The starting design was an 83-residue minibinder that laid its first and third helices against the strands and adjoining loops of the target, a DUF6504 domain-containing protein from Micrococcales. All structures and binding effects here were predicted, not measured, and experiments might show otherwise.

Target sequence: MRRCEDAIEVRHDGRPLQFIWRGRLYDVRSVVDHWRERRPWWREVPDTRAVTAADLEGEVWRVEAAAGRSGVLGVYDLAVRGTRWQLVALSD

Starting binder sequence: SYNDTMQKYFEQLKAAKNAEEFERVAEKAERYVEGQGSDDAVWNLGVIFSFLRDMFLEKDDPDSRAIAAVAERLAAKQERKLQ

The two are predicted to dock like this:
């Protein structure tokens, strides 16, 4: 899978349902995996700020999703920490 | 590109301070999308407005509520274009 660090907006109800990435809607077709992951500190947390385990922890959802109504499936890793979501990996 | 342009509109709409500004940006996005001549683009814009409605509804102030109402109306407008 290719890595990235793109902020996304996610509609969810206990699990991801849809997300917007690069101006396009993706429909989540299935959840492949779901786990907790400690984020690397250099991504979104300043070096000098006090960093707790909660600041470094996030959930990752590996999903199969398709852009638009065409239905071309790809695999996307959606990371969430608090209320903030990022696309962190993709294979499309 | 189409994707980059739509992402810019999404960001501008998210940043709108009031319903008047939101509506001005939305009109530009609508014109751009109409120029694409694509039902997929119209559908995508409708979903963007739906996401923005939900985001602004989470805020607790009158300007955000007014924006959410505009976003809801515009999402419905795009849906009607597809029928």
């Amino acid at each position: 899978m290719r890595r990235c660090e793109d902020a996304i907006e996610v509609r969810h109800d206990g699990r991801p349902l849809q997300f917007i990435w690069r101006g396009r809607l993706y429909d989540v077709r299935s959840v492949v995996d779901h786990w907790r992951e400690r984020r690397p500190w250099w991504r979104e947390v300043p070096d000098t700020r006090a960093v707790t385990a909660a600041d470094l922890e996030g959930e990752v959802w590996r999903v199969e999703a398709a852009a638009g109504r065409s239905g071309v499936l790809g695999v996307y890793d959606l990371a969430v920490r608090g209320t903030r979501w990022q696309l962190v990996a993709l294979s499309d | 590109s189409y994707n980059d342009t739509m992402q810019k509109y999404f960001e501008q709409l998210k940043a709108a301070k009031n319903a008047e500004e939101f509506e001005r940006v939305a009109e530009k996005a609508e014109r751009y999308v109409e120029g694409q001549g694509s039902d997929d683009a119209v559908w995508n814009l409708g979903v963007i407005f739906s996401f923005l409605r939900d985001m602004f509804l989470e805020k607790d102030d009158p300007d955000s509520r007014a924006i959410a109402a505009v976003a809801e109306r515009l999402a419905a407008k795009q849906e009607r274009k597809l029928q």

On binder helix 1, Asn3 rested on target Arg24 and Met6 on target Gly23, while Gln7 hydrogen-bonded to the backbone of the target's Arg22–Gly23 loop. Farther along, Phe10 lay against target Glu9 and Ile20, and Lys14 formed a salt bridge with that glutamate.

On binder helix 3, Trp43 covered target Leu25, Gly68 and Arg69, Asn44 hydrogen-bonded to the target backbone, and Val47 touched target Leu25. Binder Phe51 lay across the strands, Ser50 and Asp54 made polar contacts with target Arg11, and Met55 met target Glu9. This design was the first incumbent, the running best on which each variant was built and against which it was judged.

Round 1 tested p.Gln7Trp. The binder's glutamine had leaned on target Arg22 and hydrogen-bonded to the backbone there and at Gly23. The variant was dropped, as it was predicted to bind far worse. No reliable bound arrangement emerged. Tryptophan probably could not reproduce the amide's hydrogen bonds, and may have been too bulky for the loop.

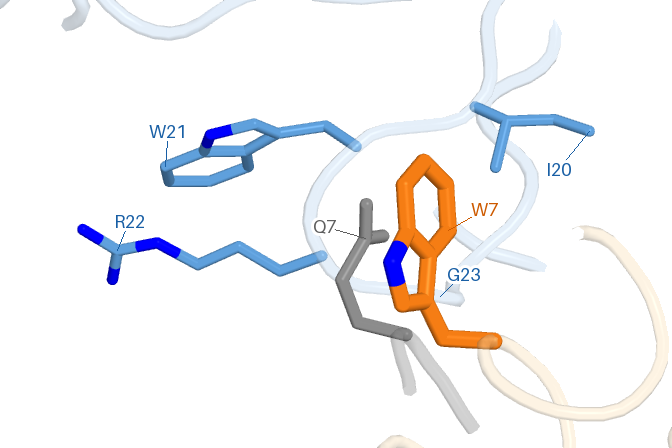
Binder p.Gln7Trp, with the old side chain in gray, the new one in orange, and target Ile20, Trp21, Arg22 and Gly23 in blue. Throughout, dashed lines are the polar contacts of just the one model drawn; the text counts only contacts that most of the models share.

Round 2 combined p.Ile48Ala and p.Phe51Thr on helix 3. Binder Ile48 had only grazed target Ile20 and Gly23, whereas Phe51 had covered target Glu9, Val10, Arg11, Gln18, Ile20 and Leu25. Computationally, this binder compared very unfavorably with the incumbent, and it could not be placed with confidence. Loss of the broad aromatic contact was the likelier cause, though the mutations were not separated.

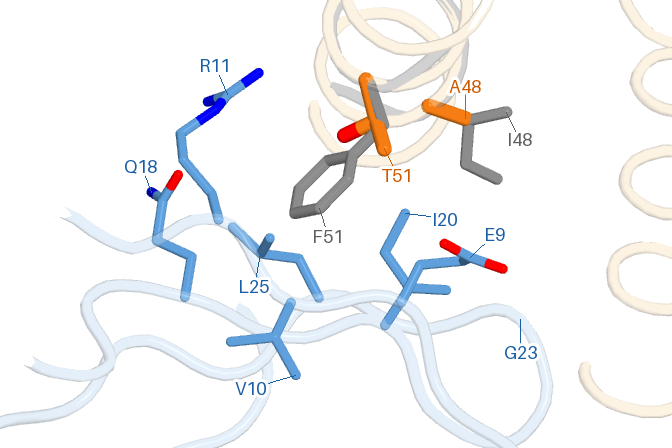
Binder p.Phe51Thr and p.Ile48Ala beside target Glu9, Arg11, Ile20, Gly23 and Leu25.

Round 3 paired p.Asn44Asp with p.Phe51Val. Binder Asn44 had hydrogen-bonded to the backbone of target Gly23 and Leu25, next to the strand surface under Phe51. In silico, affinity declined steeply relative to the incumbent, and the binding mode was uncertain. Aspartate lacks asparagine's hydrogen-bond donor and valine lacks the ring's reach, so either could have contributed.

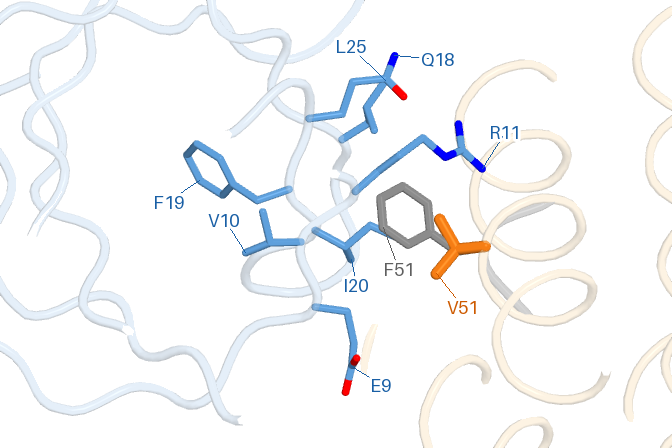
Binder p.Phe51Val with target Glu9, Arg11, Gln18, Ile20 and Leu25.

Round 4 introduced p.Tyr2Phe and p.Trp43Tyr. Binder Tyr2, on helix 1, had no persistent target contact, and Trp43 had lain on target Leu25, Gly68 and Arg69. The change seemed to do little to predicted binding, so the incumbent stayed. Tyr43 still touched target Leu25 and Arg69, and gave up Gly68 while gaining a hydrogen bond to Asp27. Elsewhere, binder Gln7 lost its bond to target Arg22, and Phe51 its contact with target Leu25. The gains and losses may have roughly cancelled.

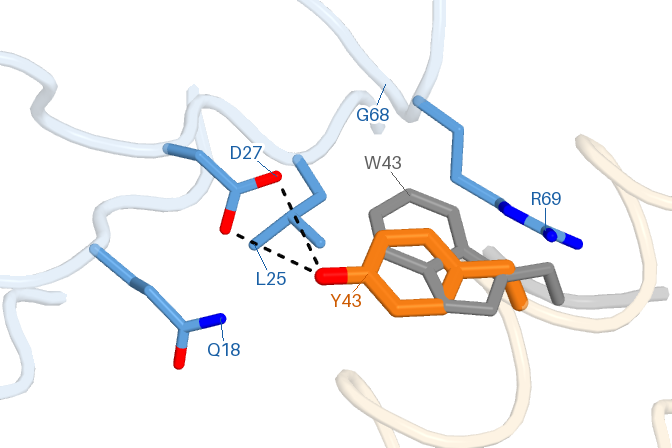
Binder p.Trp43Tyr near target Leu25, Asp27, Gly68 and Arg69.

Round 5 tested p.Phe10Arg, replacing the helix 1 ring that had rested on target Glu9 and Ile20. Binding was computed to be tighter, and the variant became the incumbent. Arg10 kept the contact with target Ile20 and hydrogen-bonded to the backbone of Gly23. Binder Asp40 gained a bond to the backbone of target Arg69, Trp43 reached target Asp27, and Val47 reached target Gln18. Meanwhile, binder Met6 left target Gly23 and Gln7 left target Arg22. The benefit may have come from the new backbone bond or from this wider resettling.

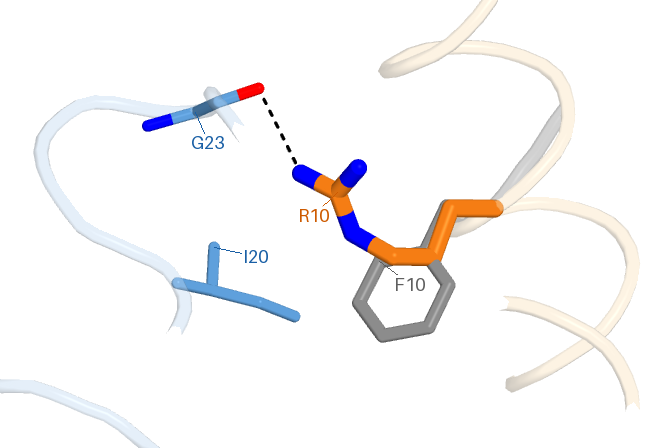
Binder p.Phe10Arg with target Ile20 and Gly23.

Round 6 applied p.Phe51Ala to the Arg10 design, cutting the side chain that spanned the target's strands down to a methyl group. This variant was a drop, expected to bind much more weakly. It gave no dependable complex. Since the mutation came alone, it tied the loss to position 51, most plausibly through the surface that the ring had buried.

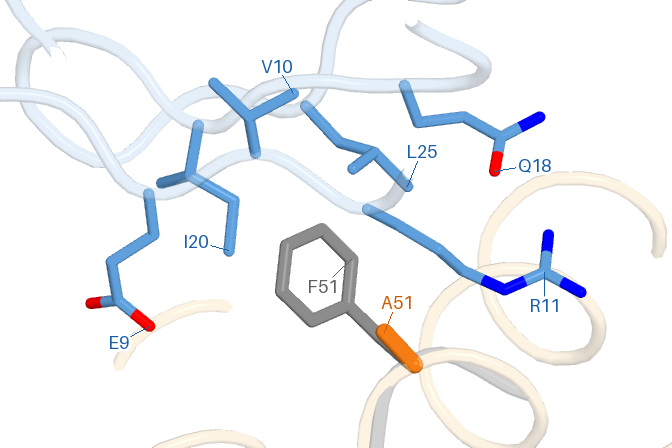
Binder p.Phe51Ala facing target Glu9, Val10, Arg11, Gln18, Ile20 and Leu25.

Round 7 combined p.Asp40Pro and p.Ile48Glu. Binder Asp40 had bonded to the backbone of target Arg69, while Ile48 had no lasting target contact in this incumbent. Computationally, the binder carrying both bound far less favorably, and its position on the target was unresolved. Proline would remove the hydrogen bond and might distort helix 3, while glutamate might put a charge in a nonpolar environment. Neither effect was isolated.

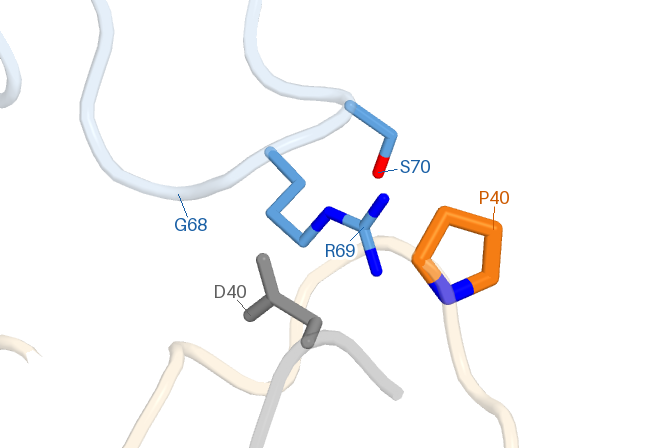
Binder p.Asp40Pro beside target Gly68, Arg69 and Ser70.

Round 8 tried p.Val47Trp at a helix 3 position that had touched target Gln18 and Leu25. In silico, affinity fell far below the incumbent's. With no trustworthy complex to inspect, the likely explanation was crowding: an indole in the space of a valine could hold the helix away from the strands.

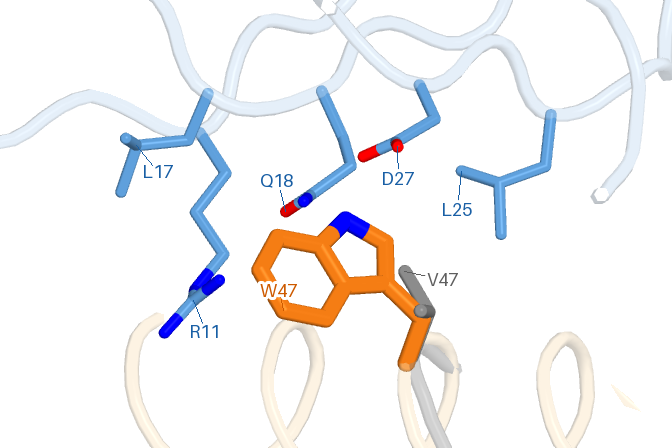
Binder p.Val47Trp among target Arg11, Leu17, Gln18, Leu25 and Asp27.

Round 9 paired p.Asp39Glu with p.Phe51Thr. Binder Asp39 had only brushed target Arg69, and Phe51 still covered the strands around target Ile20. The change seemed to hurt predicted binding badly, and no convincing placement was found. Suspicion fell mainly on the small, polar threonine, given the alanine result, although the longer acid was not tested alone.

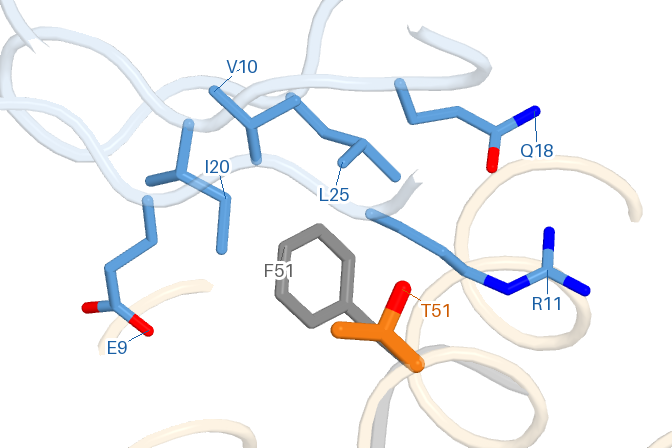
Binder p.Phe51Thr with target Glu9, Arg11, Gln18, Ile20 and Leu25.

Round 10 introduced p.Lys14Met and p.Val47Gly. Binder Lys14 had formed a salt bridge with target Glu9, and Val47 had sat against target Gln18 and Leu25. The computed result was tighter binding, and both mutations joined Arg10 in the incumbent. Met14 made only glancing contact with target Glu9, as did Gly47 with target Leu25. Binder Tyr2, Met6 and Gln7 settled onto target Arg24, Gly23 and Arg22, respectively, while Asp40 lost its bond to target Arg69 and Trp43 left target Asp27. The mutated residues' own contacts did not explain the gain. Less bulk at position 47 may have let the helices seat differently, but neither mutation could be credited alone.

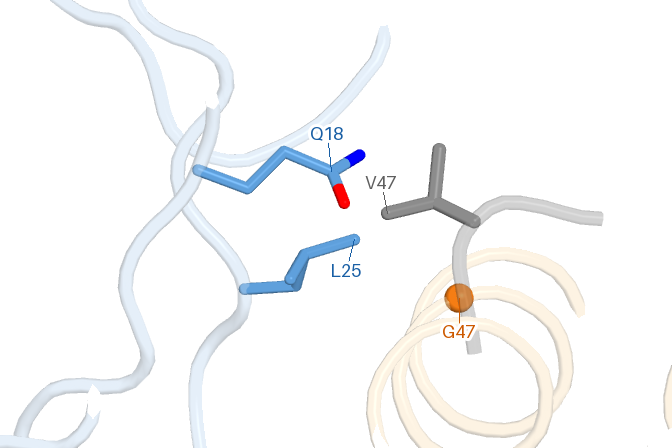
Binder p.Val47Gly opposite target Gln18 and Leu25.

Round 11 combined p.Gln7Tyr and p.Phe51Leu. Binder Gln7 had touched target Arg22 and bonded to the backbone of Gly23, and the patch under Phe51 now included target Phe19. The variant was dropped, with far worse predicted binding and no well-defined complex. Losing the amide's hydrogen bond, the flat ring, or both could have accounted for this.

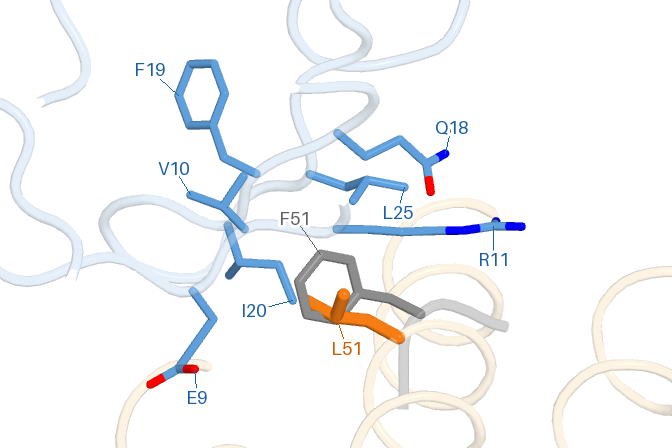
Binder p.Phe51Leu against target Glu9, Arg11, Gln18, Phe19 and Ile20.

Round 12 tested p.Trp43Pro, where the binder's indole had rested on the target's Gly68–Arg69 loop. Computationally, the proline variant compared very poorly with the incumbent, and its contacts could not be assigned reliably. Tyrosine had been tolerated here in an earlier background, so the damage plausibly came from losing aromatic packing, disturbing helix 3, or both.

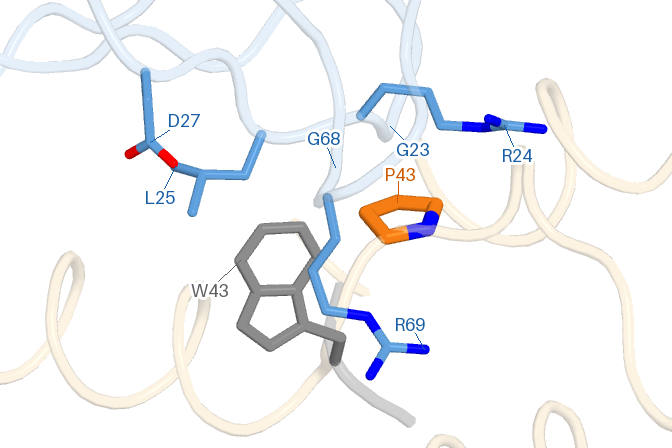
Binder p.Trp43Pro near target Leu25, Asp27, Gly68 and Arg69.

Round 13 tried p.Phe51Ile. The binder's ring had contacted target Glu9 through Arg11, Gln18 through Ile20, and Leu25. In silico, affinity declined sharply from the incumbent's. Ile51 retained target Glu9, Gln18, Phe19 and Ile20 but missed Val10, Arg11 and Leu25. Binder Met55 gained contact with target Glu9, while Tyr2 and Asp54 stopped packing against target Arg24 and Arg11, respectively. Hydrophobicity alone was apparently insufficient, since a branched side chain covered less of the strands than a flat ring.

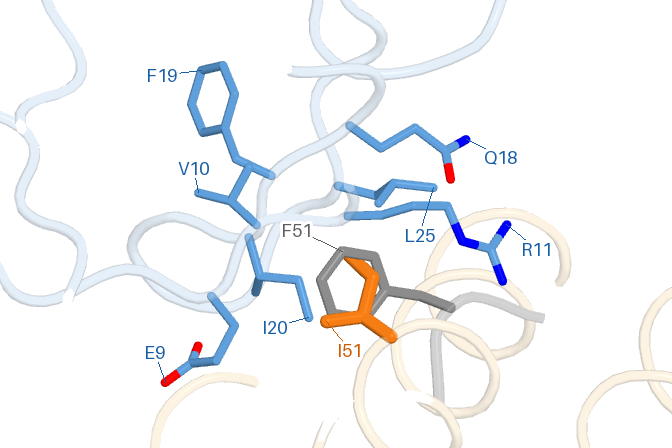
Binder p.Phe51Ile with target Glu9, Val10, Arg11, Gln18, Phe19, Ile20 and Leu25.

Round 14 tested p.Asp54Pro. The binder's aspartate had lain against target Arg11 and formed a salt bridge with it. The mutation seemed to hurt modelled binding and was not kept. Pro54 had no stable target contact, although binder Met55 moved against target Glu9. Losing the arginine contact probably mattered, and proline may also have strained the helix.

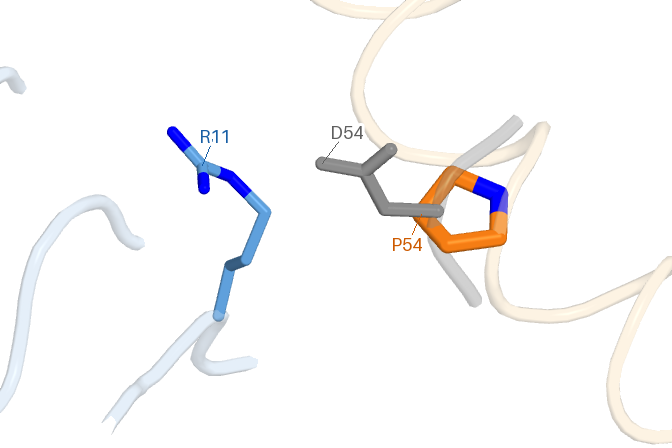
Binder p.Asp54Pro beside target Arg11.

Round 15 paired p.Asn44Thr with p.Gly47Trp. Binder Asn44 had bonded to the backbone of target Gly23 and Leu25 and touched Arg24, while Gly47 had scarcely reached target Leu25. Computed binding was far weaker, with no credible bound geometry. Tryptophan at position 47 may again have crowded the interface, and the shorter threonine may have missed the backbone bonds.

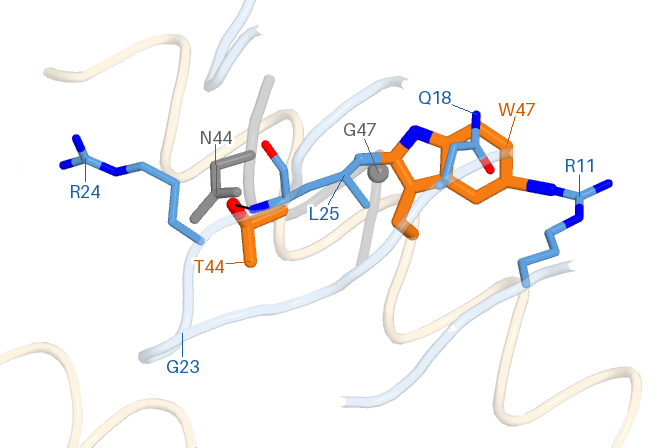
Binder p.Asn44Thr and p.Gly47Trp with target Arg11, Gln18, Gly23, Arg24 and Leu25.

Round 16 introduced p.Phe51Thr and p.Met55His. Binder Phe51 had spanned the strands, and Met55, a helical turn away, had lightly touched target Glu9. The variant was a drop, predicted to bind much worse than the incumbent. Its placement was uncertain. The missing ring offered a sufficient explanation, leaving the histidine's effect unknown.

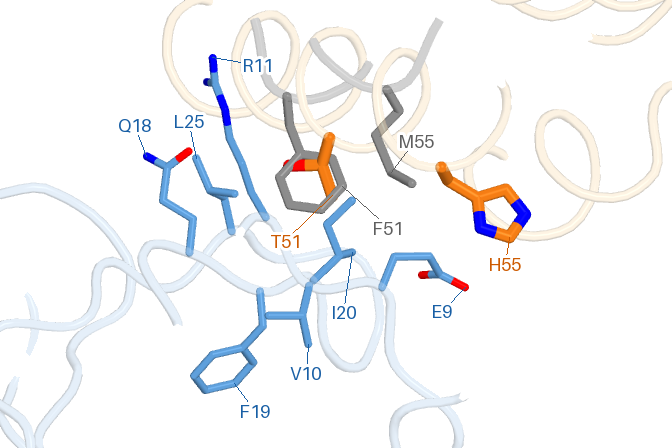
Binder p.Phe51Thr and p.Met55His facing target Glu9, Arg11, Gln18 and Ile20.

Round 17 combined p.Asp39Ser and p.Phe51Ile. Binder Asp39 had no consistent target partner at this stage, while Phe51 held its patch around target Ile20. Computationally, this binder bound far less favorably than the incumbent and adopted no clear pose. Isoleucine alone had already caused a large predicted loss, so little could be inferred about the serine beyond its failure to compensate.

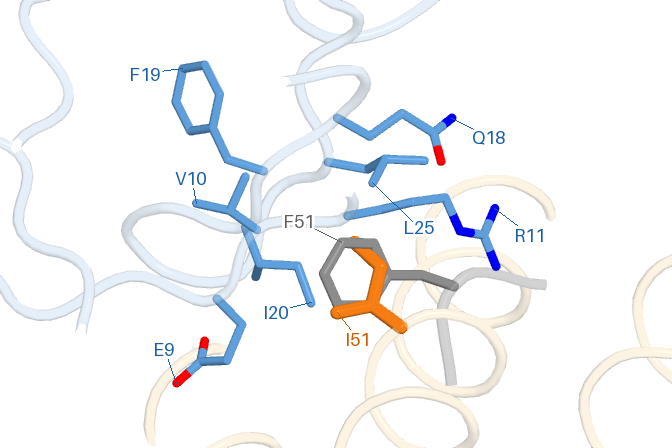
Binder p.Phe51Ile over target Glu9, Arg11, Phe19, Ile20 and Leu25.

Round 18 paired p.Arg10Phe with p.Asp54Glu. In the incumbent, binder Arg10 had touched target Ile20 and by now formed a salt bridge with Glu9, while Asp54 had packed and paired its charge with target Arg11. In silico, affinity improved, and the variant became the incumbent. The restored Phe10 lay on target Glu9 and Ile20, and Glu54 rested against target Arg11 without a salt bridge. Binder Gln7 regained its backbone bond to target Arg22 and Asp39 formed a salt bridge with target Arg69, while Tyr2 left target Arg24 and Ile48 left target Ile20. Arginine had been favored in round 5, so either the preference at position 10 depended on the intervening mutations or Glu54 outweighed the cost of reverting.

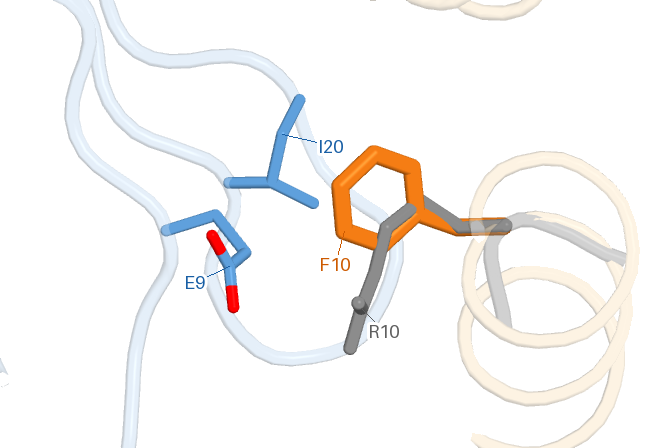
Binder p.Arg10Phe with target Glu9 and Ile20.

Round 19 introduced p.Met6Tyr and p.Phe51Ile. Binder Met6 had rested on target Gly23, and Phe51 had kept its broad footprint on the strands. The change seemed to hurt predicted binding severely and was discarded. Tyr6 still met target Gly23, but Ile51 reached only target Ile20. Binder Tyr2 and Asn3 gained contact with target Arg24, and Ile48 with target Ile20, while the Gln7 bond to target Arg22 and the Asp39 bridge to target Arg69 disappeared. The shrunken footprint at position 51 was the likeliest cause, though tyrosine's share was not isolated.

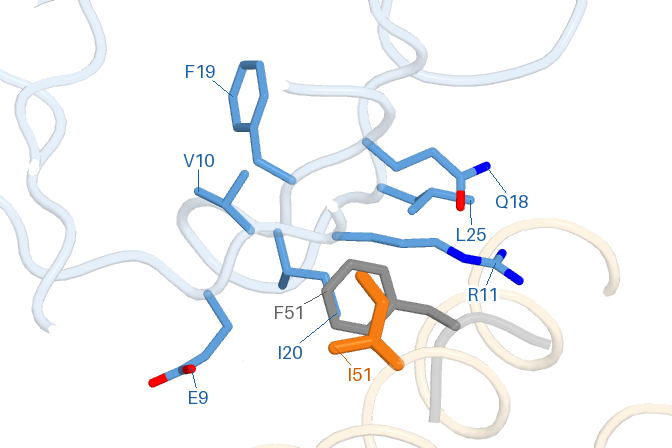
Binder p.Phe51Ile beside target Glu9, Val10, Arg11, Gln18, Ile20 and Leu25.

The best design overall was the round 18 variant, which had a confidently modelled interface and was predicted to bind far better than the start. It carried p.Lys14Met, p.Val47Gly and p.Asp54Glu, with position 10 back at phenylalanine and Met14 now resting against target Glu9.

Final binder sequence: SYNDTMQKYFEQLMAAKNAEEFERVAEKAERYVEGQGSDDAVWNLGGIFSFLREMFLEKDDPDSRAIAAVAERLAAKQERKLQ

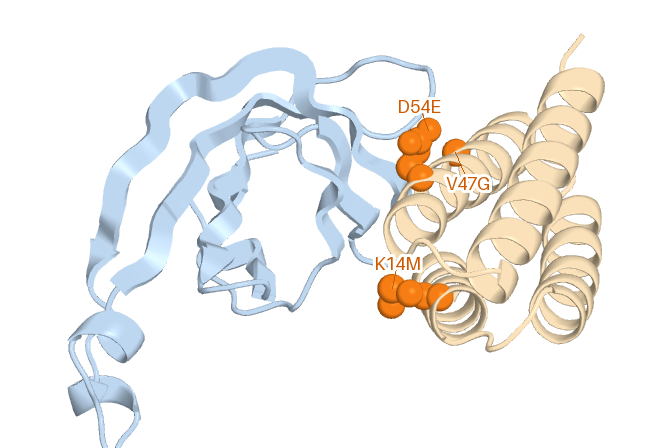
The whole final complex, with the target in pale blue, the binder in pale orange, and the side chains that differ from the start as orange spheres.

Above all, the predictions favored phenylalanine at binder position 51, lying across the target's strands from Glu9 and Arg11 to Ile20 and Leu25. Around it, every incumbent kept the amides of Gln7 and Asn44 bonded to the target backbone at and beside Gly23, although Asn44 was never changed alone. Position 43 appeared to suit an aromatic side chain against target Arg69, either tryptophan or tyrosine. Position 10 accommodated phenylalanine or arginine, both of which reached target Ile20. The favored combination also had glycine at 47, methionine at 14 beside target Glu9, and glutamate at 54 against target Arg11, though each arrived with a second mutation.

The predictions argued against tryptophan at binder positions 7 and 47, and against proline at 43 and 54 in helix 3. Proline at 40 together with glutamate at 48 was also disfavored. Most consistently, they argued against exchanging the ring at 51 for a small or aliphatic side chain: alanine and isoleucine each greatly weakened predicted binding alone, as did every combination carrying threonine, valine or leucine there.